# Minibinder design against a DUF3775 domain-containing protein

Target, a DUF3775 domain-containing protein from Ectothiorhodospiraceae (possibly a single domain of it): MLQISPNLVCWFISHVREFHAQEDVMLPDEPDHQNETWIDEALEEHADNVVYLELKNTVEELEPELQANMVALMWLGRGDYSEDEWDLALEEAKSNWTPRTADYLLATPMGADYLAEGLAMLGHSCEDD

Starting design, a 63-residue minibinder: MKRVSLDELAEVAARAEEEMIEEYERRGVSRRDIARYSPSAFDGVENGLYYFIAVAARAYLRR

In the starting model, the binder's N-terminal strand paired with target residues D24 to L27. Its first helix ran past the target's H20 and P109, its second faced W75 and Y104, and its third lay against F19, W38, L43 and Y52. A binder loop between the last two helices crossed the target near R100 and A107.

All structures and binding effects described here came from computation, not experiment. Each candidate was compared with the template, the best design up to that point. Substitutions always refer to the binder.

## 1. P39L

Computed binding went up with P39L. In the binder's second helix, proline had rested against the target's W75 and Y104. Leucine kept both contacts and reached target N96, while binder S38 gained a hydrogen bond to target Y104. A longer hydrophobic side chain probably filled this aromatic hollow better, and leucine also suits a helix. The candidate became the template.

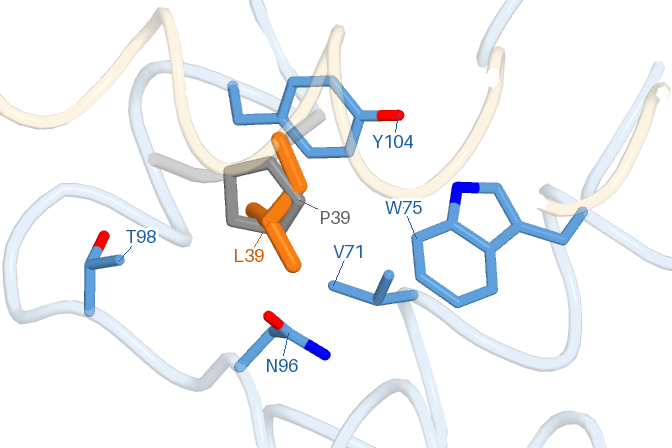
P39L near target W75, N96 and Y104, with the old side chain gray, the new one orange and target residues blue. Here and below, any dashes link polar atoms that lie close in one sampled model; some don't hold up in repeat predictions, and the text doesn't count them.

## 2. D43E/G44P

D43E/G44P was predicted to bind more tightly. In the binder's loop, D43 had only grazed target residues T98 to R100, whereas the longer glutamate lay against R100 and formed a salt bridge with it. G44 had made no lasting contact, and proline just brushed R100, so any benefit from it may have come from stiffening the loop. Their contributions could not be separated, and both were carried forward.

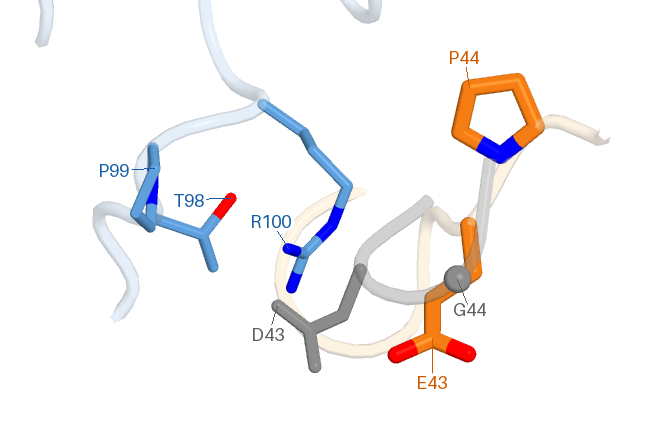
D43E and G44P beside target T98, P99 and R100.

## 3. L9M/A14V/L39W

The predicted effect of L9M/A14V/L39W was strongly negative. In the first helix, positions 9 and 14 kept their respective target partners, V25 and M110. Tryptophan at 39 added contacts with target V71, A93 and W97, but binder E43 lost its salt bridge and binder I53 left target V25. The bulky ring may have displaced its neighbors, although either of the other substitutions could have been responsible. The template was kept.

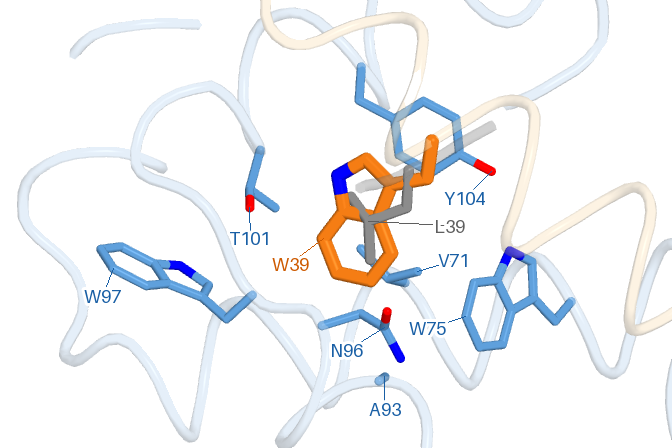
L39W among target V71, W75, A93, W97 and Y104.

## 4. K2M/Y50L/R58H

K2M/Y50L/R58H was expected to be a stronger binder. Methionine preserved the strand's backbone hydrogen bond to target L27 and added nonpolar contact with that residue. In the third helix, Y50 had touched target L43, and leucine also reached H46 and A47. Histidine at 58 traded arginine's salt bridge with target E36 for a hydrogen bond, stayed against I39 and picked up W38. Closer packing at these sites plausibly explained the gain, and all three substitutions entered the template together.

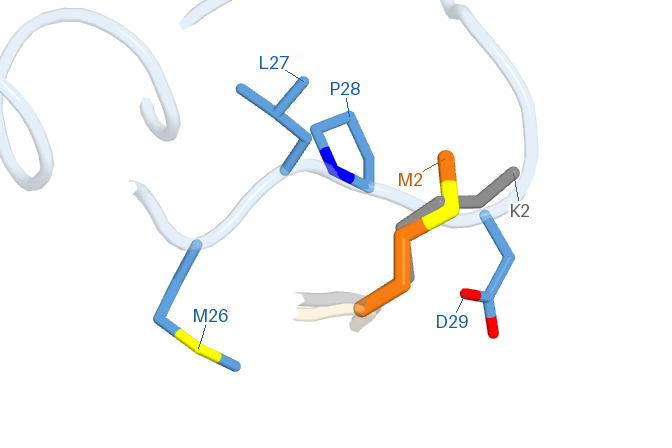
K2M alongside target M26, L27, P28 and D29.

## 5. I53L/H58E

With I53L/H58E, computed binding went down. Leucine at 53 retained the target's L43 and H46 but no longer reached V25. Glutamate at 58 made no lasting contact, giving up histidine's hydrogen bond to target E36 and its packing against W38 and I39. Repulsion from the similarly charged E36 was a likely reason, though the loss at 53 may also have mattered. Neither substitution was retained.

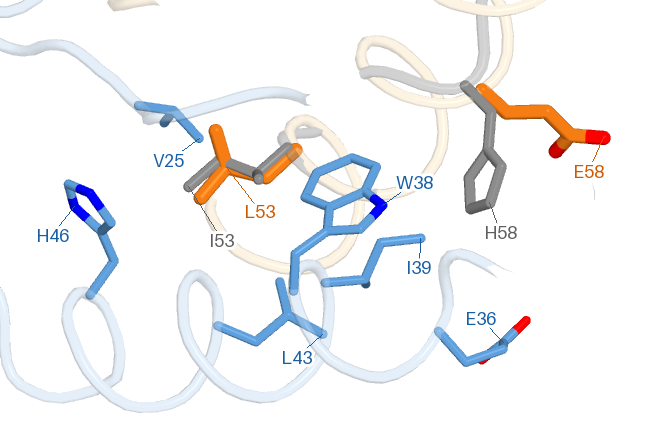
I53L and H58E facing target V25, E36, W38, I39, L43 and H46.

## 6. A14R/E17D/L49M

A14R/E17D/L49M was predicted to bind more weakly. Arginine at 14 still touched target M110, but the shorter aspartate at 17 lost the salt bridge to target R78. Near the start of the third helix, methionine at 49 kept leucine's contacts with the target's F19, N49 and Y52 and added H46. The broken salt bridge was the most visible cost, but this candidate could not establish it as the cause. The template stayed the same.

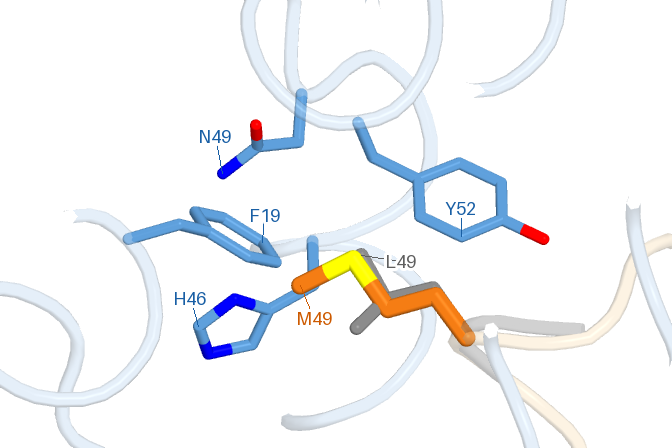
L49M next to target F19, H46, N49 and Y52.

## 7. M2L/L6H/F42I

Computed binding fell sharply for M2L/L6H/F42I. Leucine at 2 kept the strand pairing but packed against target D29 instead of L27. Histidine at 6, in the first helix, gained a hydrogen bond to target H46 while losing contact with F19 and a backbone bond to H20. In the loop, isoleucine at 42 lost phenylalanine's contact with target A107 and its backbone bond to R100. The new polar contacts apparently did not make up for these losses, and the candidate was dropped.

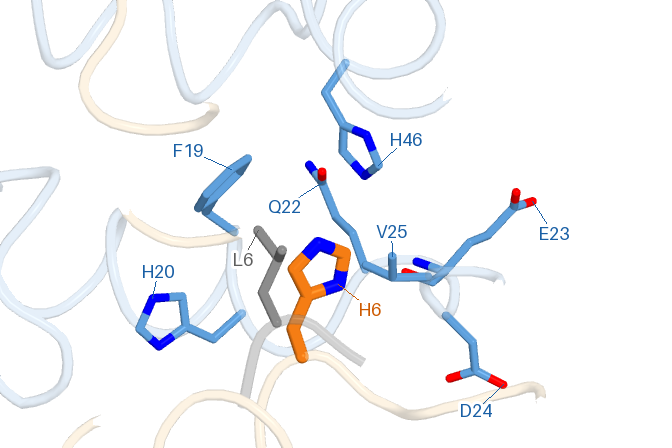
L6H among target F19, H20, E23, V25 and H46.

## 8. E11F/S40L/L49I

E11F/S40L/L49I was expected to be a much weaker binder. Position 11 hardly reached target M110 with either side chain, and position 40 stayed against target N96, so the added hydrophobic bulk found no new partners. Isoleucine at 49 kept the target's F19 and Y52 but lost N49, and binder H58 lost its hydrogen bond to target E36. Branching close to the backbone may have fitted poorly at 49, though that effect was not isolated. None was carried forward.

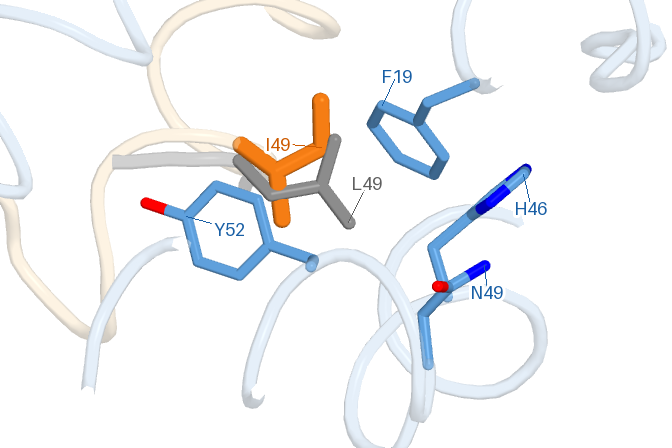
L49I beside target F19, H46, N49 and Y52.

## 9. L49M

On its own, L49M had a large negative predicted effect. As in candidate 6, methionine retained all of leucine's target partners and added H46, so the contacts did not explain the drop. Leucine's compact, less flexible side chain may simply have fitted better against target F19 and Y52. The result suggested that L49M could also have contributed to the milder loss in candidate 6. Leucine remained in the template.

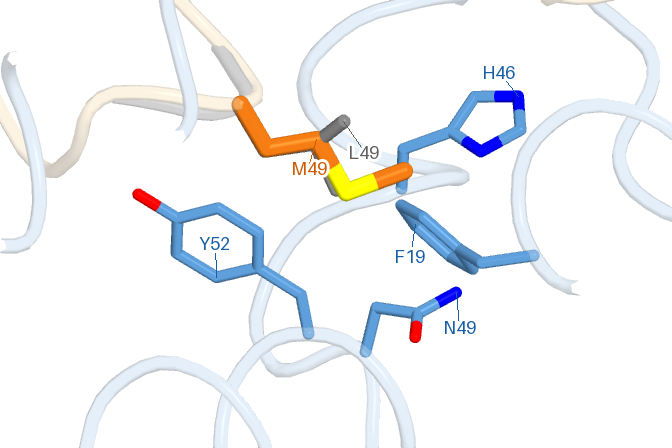
The single substitution L49M with target F19, H46, N49 and Y52.

## 10. L39F

L39F left computed binding about the same. Phenylalanine kept leucine's contacts with target W75, N96, T101 and Y104 and extended to V71, A93 and W97. The hollow appeared to have room for an aromatic ring, but touching more residues brought no predicted advantage. The template kept L39.

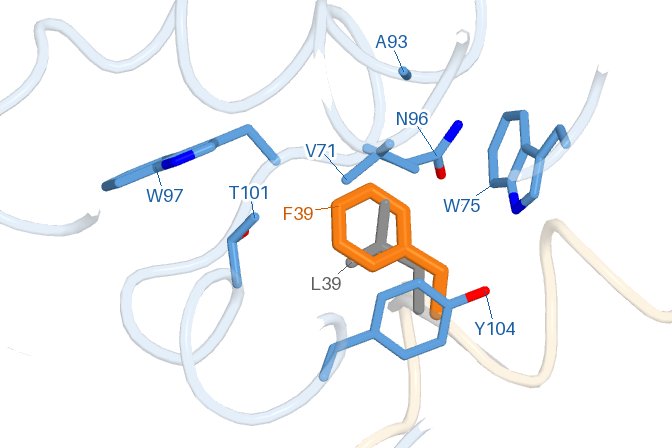
L39F surrounded by target V71, W75, A93, W97 and Y104.

## 11. L6S/L49W/Y60V

L6S/L49W/Y60V was predicted to bind far more weakly. Serine at 6 hydrogen-bonded to the backbone of target E23 but, like histidine earlier, lost F19. Tryptophan at 49 stayed on target F19 and Y52 while losing N49. Near the end of the third helix, valine barely reached target L27, which Y60 had rested against. Shrinking two packing side chains and enlarging a sensitive one offered several possible causes. The template was unchanged.

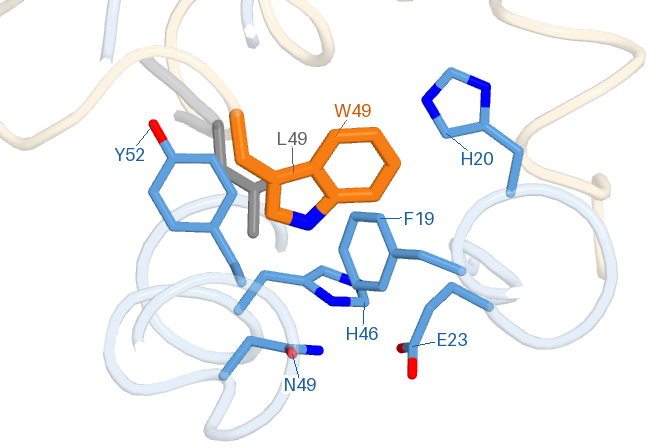
L49W near target F19, H46, N49 and Y52.

## 12. F42E

F42E alone sent computed binding steeply down. Phenylalanine had lain against target D103, Y104 and A107, with its backbone hydrogen-bonded to R100. Glutamate held none of these contacts, and the neighboring binder residue E43 lost its salt bridge to R100 as well. The ring probably anchored the loop, a role poorly suited to a negative charge beside target D103. F42 was retained.

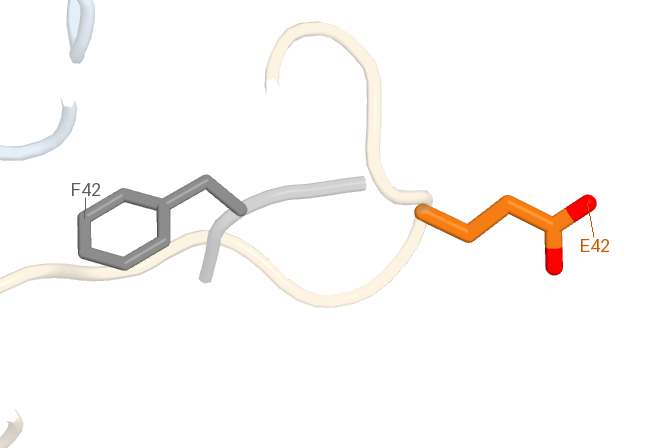
F42E with the old binder laid onto the new pose, and no target residue close enough to be drawn.

## 13. F42I/L49I

For F42I/L49I, the predicted effect was again strongly negative. Isoleucine at 42 touched target R100, D103 and Y104, but lost A107 and the backbone bond to R100, and the salt bridge from binder E43 disappeared. Isoleucine at 49 exchanged target N49 for L106. Both positions stayed hydrophobic, which suggested that shape mattered at one or both of them. The pair was discarded.

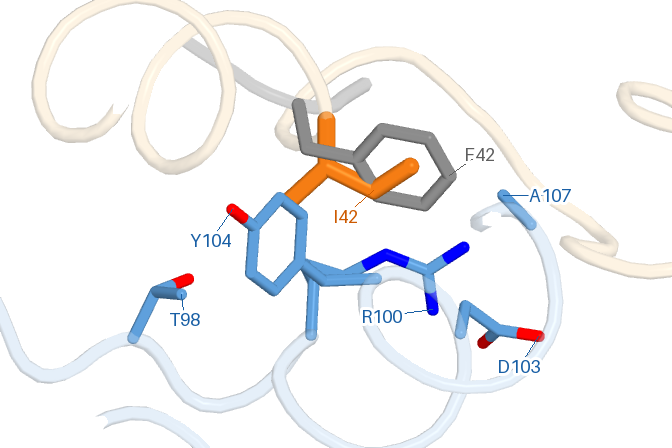
F42I beside target R100, D103, Y104 and A107.

## 14. A35F/S40N/G48Y

A35F/S40N/G48Y was expected to be a far weaker binder. In the second helix, phenylalanine at 35 extended alanine's contact with target W75 to R78 and D80, while asparagine at 40 only skimmed N96. Tyrosine at 48 lost glycine's backbone hydrogen bonds to target Y52 and D103. It lay against R100, D103 and A107, and binder F42 lost the latter two. The tyrosine may have crowded out that anchor, though it was never tested alone. The template stood.

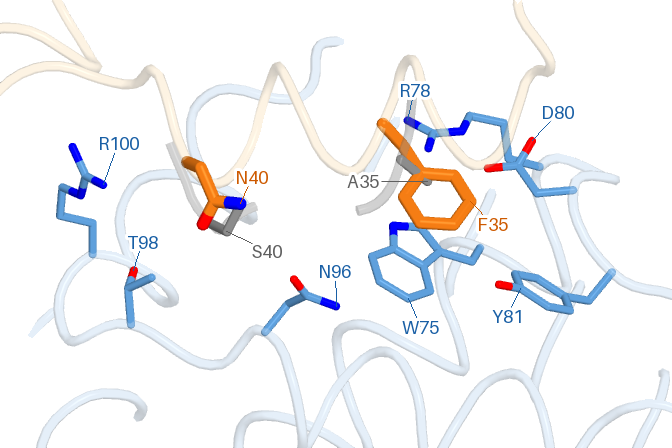
A35F and S40N near target W75, R78, D80 and N96.

## 15. L6N/L49K/L61F

Computed binding dropped heavily with L6N/L49K/L61F. Asparagine at 6 lost target F19 and the backbone bond to H20. Lysine at 49 also left F19, and it hydrogen-bonded to the backbone of target A47 while losing the bond to Y52. Phenylalanine at 61 added target L27 and P31 to leucine's P28 and W38. Replacing both leucines around F19 with polar residues probably outweighed any gain at 61. The candidate was set aside.

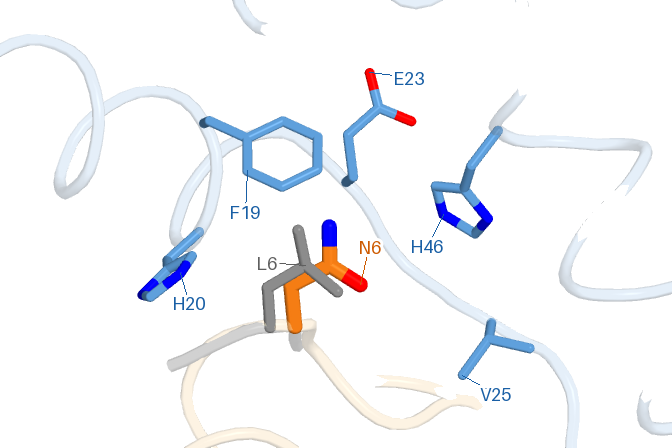
L6N near target F19, H20, E23 and H46.

## 16. M2N/L49V

M2N/L49V was predicted to bind much more weakly. Asparagine at 2 preserved the strand pairing but exchanged packing against target L27 for a hydrogen bond to D29. Valine at 49 kept the target's F19 and Y52 and lost N49. Each change reduced nonpolar contact, so either could have contributed. Neither was kept.

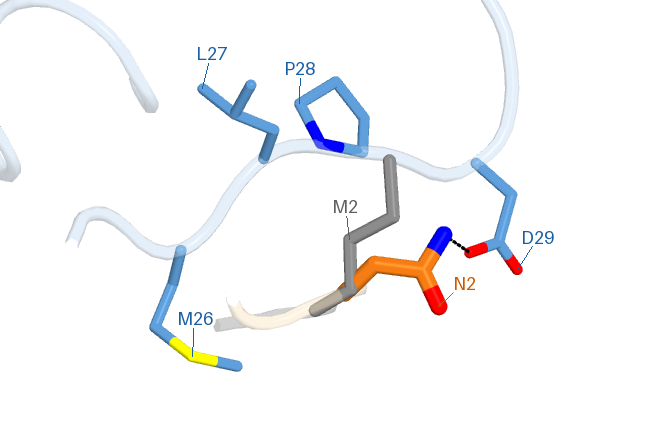
M2N alongside target L27, P28 and D29.

## 17. L39Y

The predicted effect of L39Y was roughly neutral. Tyrosine reached the same target residues as phenylalanine had and added a hydrogen bond to T101, while binder H58 lost its bond to target E36. The hollow appeared to tolerate the hydroxyl without any net benefit, and leucine was left in place.

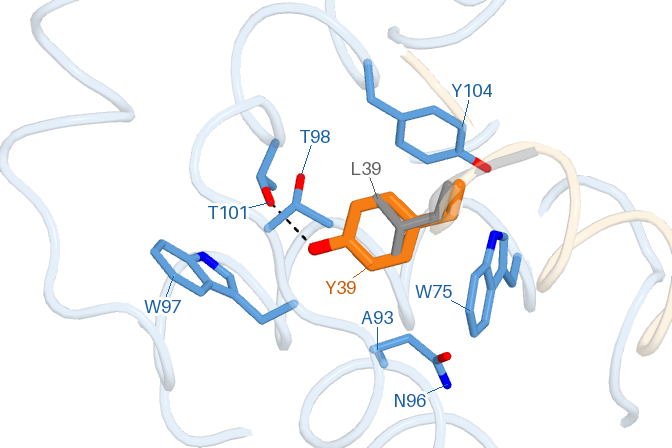
L39Y among target W75, W97, T101 and Y104.

## The final design and what the target favors

Candidate 4 was the best overall. It carried K2M/P39L/D43E/G44P/Y50L/R58H and was predicted to bind far more tightly than the starting design, with a confidently modelled interface.

Final sequence: MMRVSLDELAEVAARAEEEMIEEYERRGVSRRDIARYSLSAFEPVENGLLYFIAVAAHAYLRR

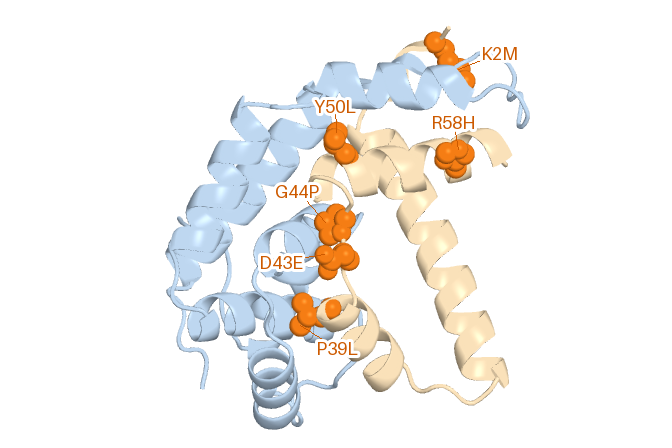
The final complex, with the target pale blue, the binder pale orange and side chains that differ from the start shown as orange spheres.

The predictions favored a binder that paired its N-terminal strand with target V25 and L27 and placed well-fitting hydrophobic side chains across the site. Single substitutions gave the clearest evidence, at three binder positions. Position 42 favored phenylalanine against target Y104 and A107. Position 49 favored leucine against target F19 and Y52, and every candidate that replaced it lost computed binding. Position 39, beside target W75 and Y104, did better with leucine than proline and accepted phenylalanine or tyrosine about equally.

Evidence from combined substitutions was less direct. It favored M2 on target L27, L6 on F19, L50 on L43 and I53 on V25, along with a small glycine at 48 and proline at 44. Among polar contacts, it supported binder E17 and E43 opposite target R78 and R100, and binder H58 opposite target E36.

The predictions argued against acidic residues at binder positions 42 and 58, polar replacements around target F19, and bulk at binder position 48. Extra contacts alone were a poor guide, since several side chains touched more of the target without any rise in computed binding.